The target is a GNAT family acetyltransferase from Anaerofustis stercorihominis.

Target sequence: MEIVKADINDFEIVKNITHDTIREVYPRYYSKGAVDFFLSHHSVNNIKEDLHNNRVYLIKENDEYIATVTINDNAINRFFVLPHFQGMGYGSRILDIIEKKILDKFETVSIDASFPAVSLYLKREYKYTSYHKLKTDNGDYLCYSEMELERS

Starting nanobody, numbered sequentially along its chain: QVQLVESGGGLVQAGGSLRLSCAASGLTFSIKAMGWFRQAPGKEREFVAAIYSGGGKLYADSVKGRFTISRDNSKNTQYLQMNSLKPEDTAVYYCAALIVNSYFHEKRIDYWGQGTQVTVSS

All structures and binding effects here are predicted by computation, not measured in a laboratory.

## Trial 1

In the binder's CDR2, L58 rests against target F37, L134, T136 and L142, and Y59 forms a backbone hydrogen bond with target K135. True or false: L58I+Y59F would boost predicted affinity.

False; it falls sharply, so the starting design remains the template, the best design so far. F59 keeps the backbone bond, but I58 loses T136 and L142. Isoleucine may fit poorly, though neither replacement is tested alone.

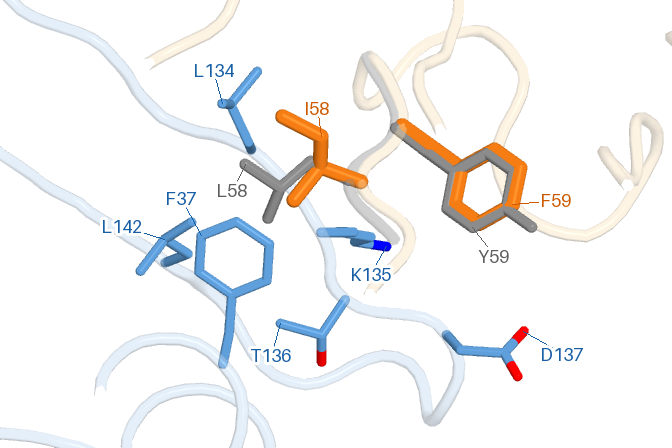
L58I+Y59F near target F37, L134, K135 and L142, with old side chains gray, new ones orange and target residues blue. Only one of the repeated predictions is pictured each time, with dashes for its possible hydrogen bonds; the text follows the consensus of the predictions, so the two can differ.

## Trial 2

The binder's Y103, in CDR3, lies against target F37, D112 and Y144. Does Y103G render the binder less effective at binding?

Yes, far less effective in the prediction. No reliable bound arrangement emerges, probably because glycine leaves the space between the target's aromatic rings empty.

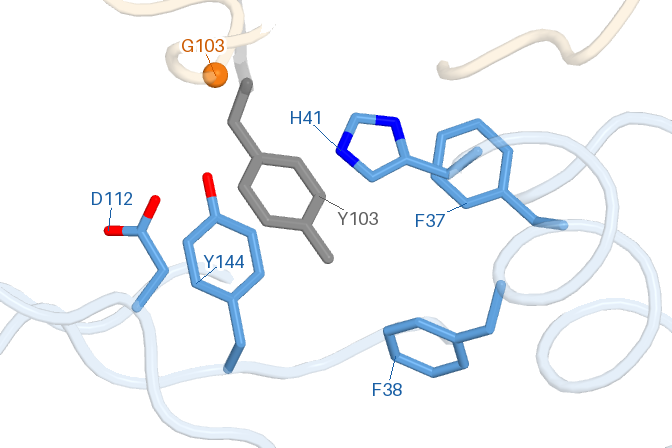
Y103G overlaid on the template's pose, near target F37, D112 and Y144.

## Trial 3

Binder L58 nestles among target F37, L134, T136 and L142. Does the L58D variant enhance binding?

No, it greatly reduces predicted binding, and the binder cannot be placed with confidence. Burying a charge in this mostly hydrophobic patch is probably costly.

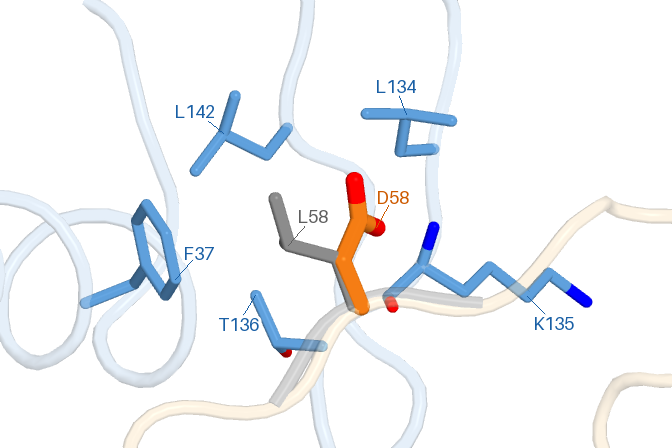
L58D overlaid on the template's pose, near target F37, L134 and L142.

## Trial 4

Binder Y103 spans target F37, D112 and Y144. True or false: Y103I would boost affinity.

False; predicted affinity drops steeply. I103 touches only Y144, which the binder's H105 no longer contacts. A side chain that branches so near the backbone may lack the reach to fill this space.

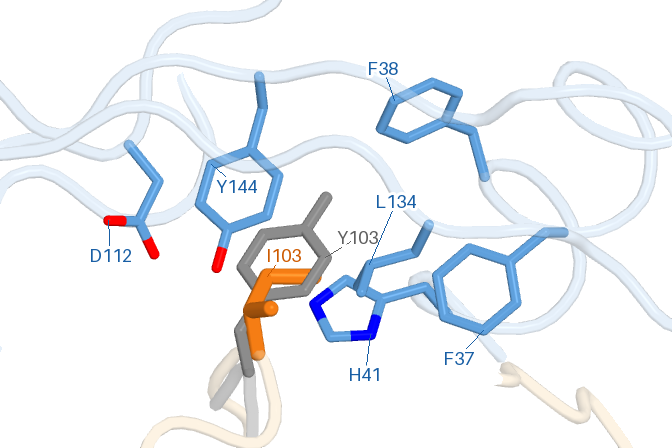
Y103I near target F37, D112 and Y144.

## Trial 5

The binder's Y52, in CDR2, leans on F37 and H41 of a target helix. Does Y52T render the binder less effective?

Yes, predicted binding weakens. T52 keeps F37 but loses H41, and new H41 contacts from the binder's CDR3 do not compensate. Threonine probably covers less of the helix than a ring does.

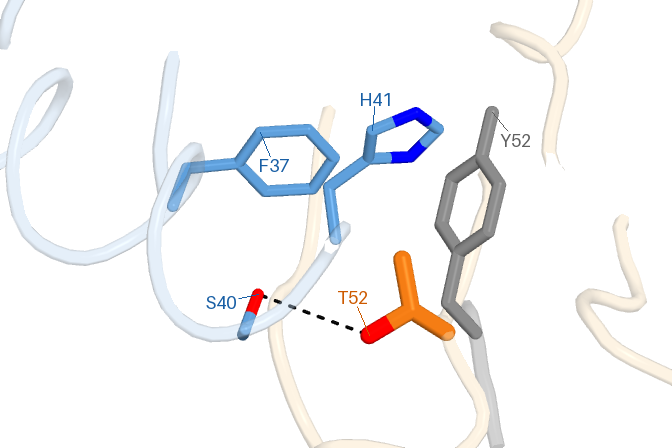
Y52T near target F37, S40 and H41.

## Trial 6

In the binder's CDR2, G56 grazes target F37 and S40, while Y59 bonds to the backbone of target K135. Does the G56Y+Y59G variant enhance binding?

No, predicted binding is much reduced, with no dependable model of the complex. Tyrosine could crowd the helix, or glycine could loosen the binder's backbone; the trial cannot separate them.

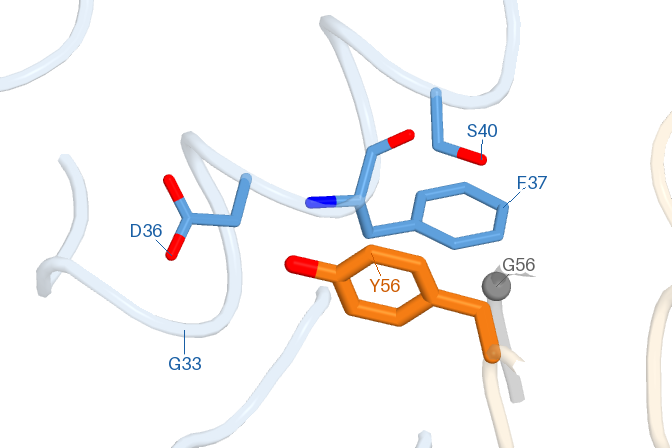
G56Y near target G33, D36, F37 and S40.

## Trial 7

The binder's H105, in CDR3, touches and hydrogen-bonds to target H132, Y144 and E146. True or false: H105Y would boost affinity.

False; predicted affinity goes down. Y105 still touches these residues but trades its hydrogen bonds for one to target D112. The larger ring may be unable to align with the original polar partners.

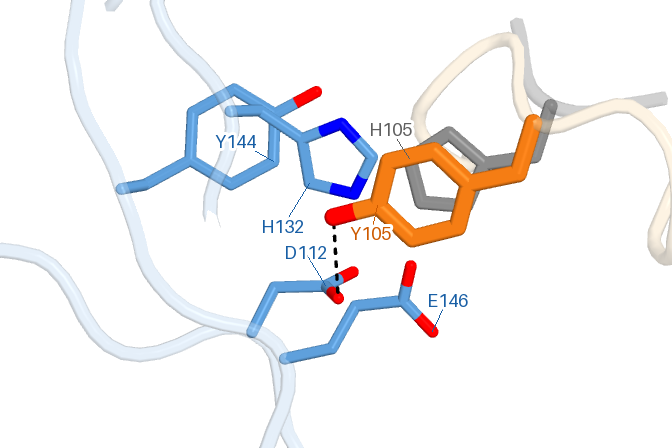
H105Y near target D112, H132, Y144 and E146.

## Trial 8

Binder Y59 pairs backbone to backbone with target K135. Does Y59R render the binder less effective?

Yes, by a wide predicted margin. R59 keeps that bond and adds a salt bridge to target D137. However, binder F47, Y52 and L58 lose target L134, H41 and L142 respectively, and binder K64 sits near the like-charged K135. The new bridge may pull the binder out of its hydrophobic fit.

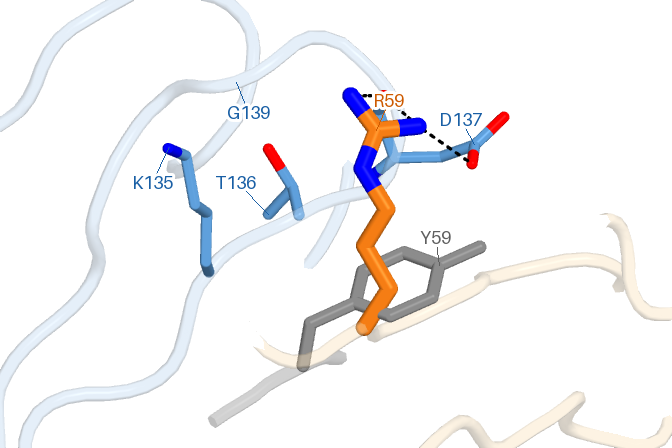
Y59R near target K135, T136 and D137.

## Trial 9

The ring of binder Y52 meets target F37 and H41. Does the Y52K variant enhance binding?

No, it reduces predicted binding. K52 touches F37 and hydrogen-bonds to H41, but like threonine it lacks the flat face that these rings seem to favor.

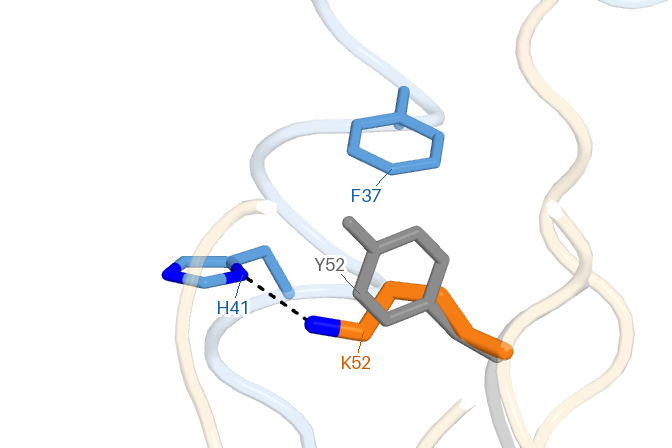
Y52K near target F37 and H41.

## Trial 10

The binder's K107, in CDR3, forms a salt bridge with target E146. True or false: K107R would boost affinity.

True, predicted affinity goes up, and this variant becomes the template. R107 makes the same bridge, so the contacts do not explain the gain. Arginine's broader charged group may suit this acidic strand better.

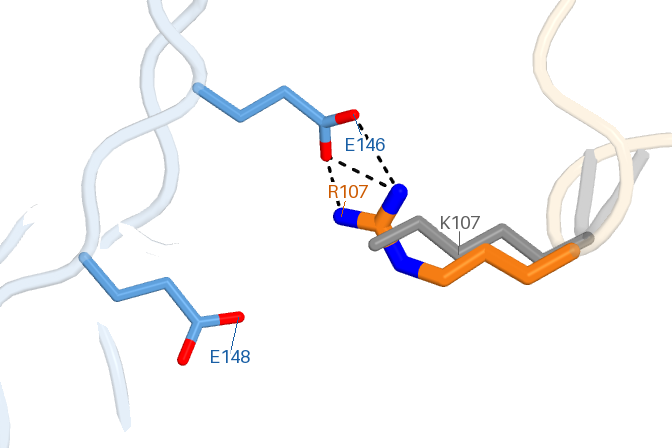
K107R near target E146 and E148.

## Trial 11

Binder H105 sits against target H132, Y144 and E146, hydrogen-bonding to each. Does H105N render the binder less effective?

No; it is predicted to be about equally effective, and the template keeps histidine. N105 loses H132 but preserves the bonds to Y144 and E146 that tyrosine gave up, suggesting that a compact polar group suffices.

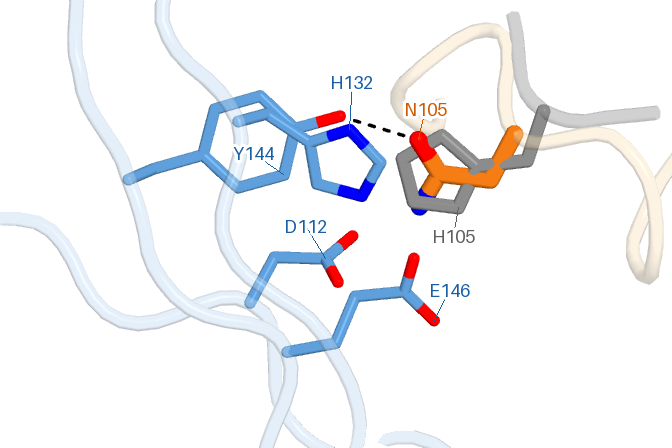
H105N near target H132, Y144 and E146.

## Trial 12

The binder's I99, in CDR3, has no lasting contact with the target. Does the I99P variant enhance binding?

No, predicted binding is essentially unaltered, and the template stands. P99 also stays clear of the target. Binder N101 loses its hydrogen bond to target N46, apparently at little cost.

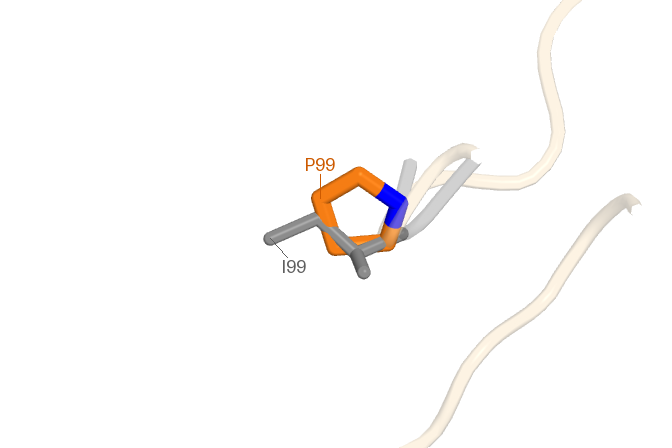
I99P, with no target residue close enough to draw.

## Trial 13

Binder Y59 holds the backbone of target K135, and binder R107 bridges to target E146. True or false: Y59P+R107K would boost affinity.

False; predicted affinity plunges, and no credible complex forms in the model. R107K merely restores the starting lysine, which bound confidently in the models, so suspicion falls on proline. It lacks an amide hydrogen and may disrupt the backbone pairing.

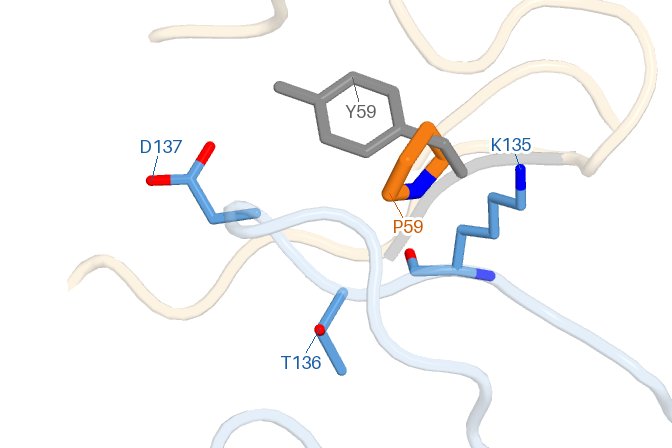
Y59P overlaid on the template's pose, near target K135, T136 and D137.

## Trial 14

Binder G56 just brushes target F37 and S40, and binder Y103 contacts target F37, D112 and Y144. Does G56N+Y103L render the binder less effective?

No, it is predicted to be more effective, and both replacements join the template. N56 settles against F37 and S40, hydrogen-bonding to the serine. L103 touches target F37, H41 and Y144, while binder S102 and H105 gain hydrogen bonds to D112. Fuller coverage of the helix may explain the gain, but neither replacement can be credited alone.

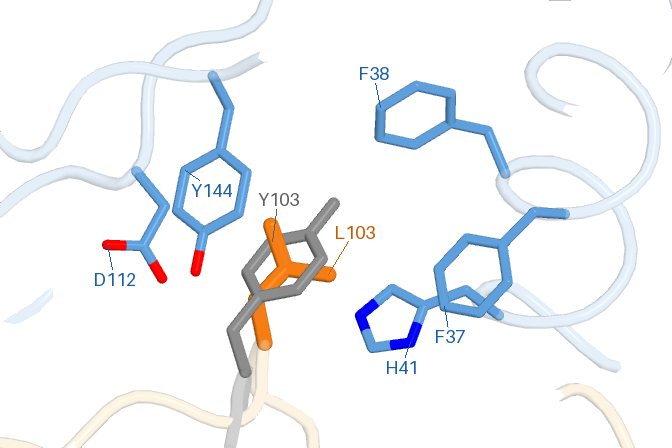
Y103L near target F37, H41, D112 and Y144.

## Trial 15

The binder's K57, in CDR2, only skims target F37, K135, T136 and D137. Does the K57D variant enhance binding?

No, it greatly reduces predicted binding. D57 presses against D137 in a target loop, and the negative charges probably repel. Even a peripheral position can matter through its charge.

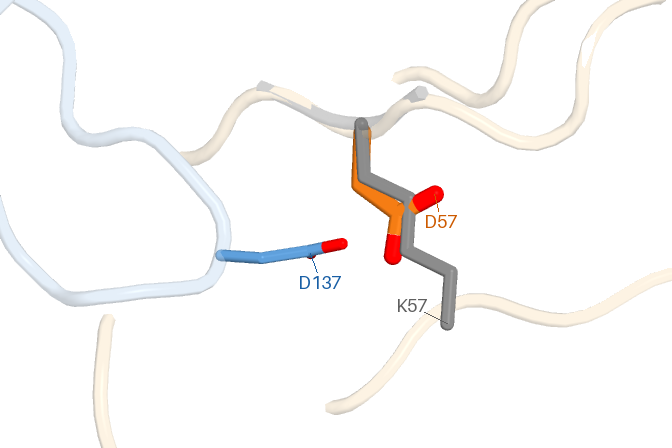
K57D near target D137.

## Trial 16

Binder L103 lies among target F37, H41 and Y144. True or false: L103M would boost affinity.

True, predicted affinity rises, and M103 enters the template. It keeps those contacts and also reaches target D112. Long, flexible methionine probably fills the space better than leucine, consistent with the losses seen for glycine and isoleucine.

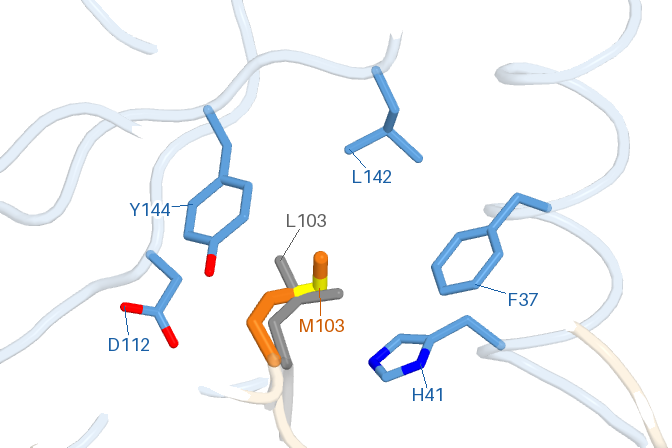
L103M near target F37, H41, D112 and Y144.

## Trial 17

Binder L58 fits against target F37, L134, T136 and L142. Does L58Y render the binder less effective?

Yes, far less effective as modelled, so leucine stays. Y58 loses T136, and binder N56 no longer rests against target S40. The patch seems to need leucine's size and shape as well as its hydrophobicity.

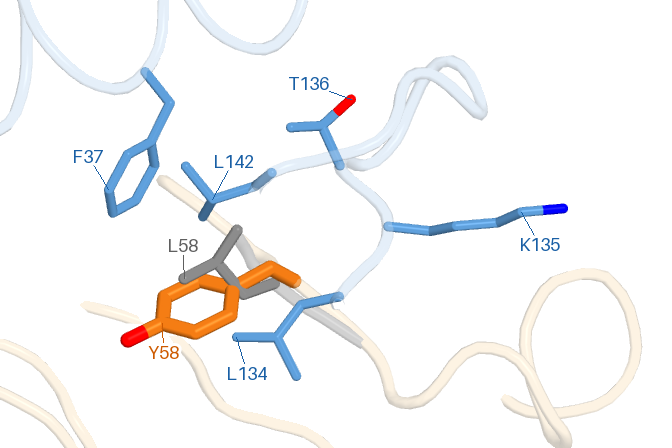
L58Y near target F37, L134, T136 and L142.

## What the target wants

The best design carries G56N+Y103M+K107R. It is predicted to bind far better than the starting nanobody, with a confidently modelled interface.

Final sequence: QVQLVESGGGLVQAGGSLRLSCAASGLTFSIKAMGWFRQAPGKEREFVAAIYSGGNKLYADSVKGRFTISRDNSKNTQYLQMNSLKPEDTAVYYCAALIVNSMFHERRIDYWGQGTQVTVSS

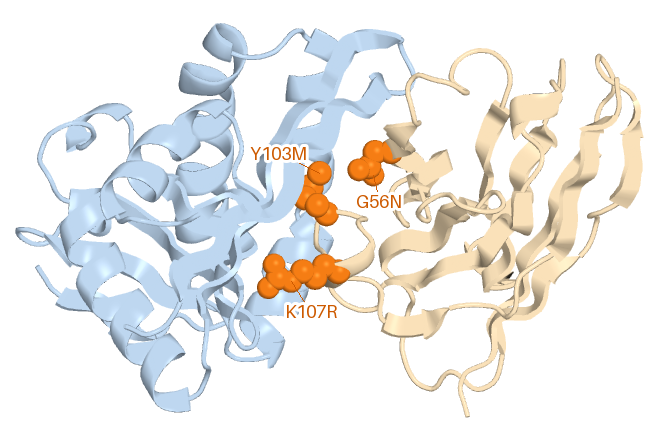
The final complex, with the target pale blue, the binder pale orange and side chains that differ from the start as orange spheres.

The predictions favor a close fit around target F37. On the binder, that means an aromatic ring at 52, leucine at 58 and a long, flexible hydrophobic side chain at 103, ideally methionine among those tried. Asparagine at 56 adds a hydrogen bond to target S40, although its separate benefit is untested.

Around this core, the models favor keeping binder Y59, whose backbone pairs with target K135, and a compact polar residue such as histidine or asparagine at 105. The target's acidic strands suit arginine: in the final model, binder R107 bridges to E148 and binder R108 to D112. Binder K32, F47, D61, K64 and N101 also make contacts but, like R108, were never varied.

The predictions disfavor aspartate at binder positions 57 and 58, tyrosine at 58 or 105, threonine or lysine at 52, glycine or isoleucine at 103, and proline or arginine at 59. An extra salt bridge is not expected to help if it costs the hydrophobic fit.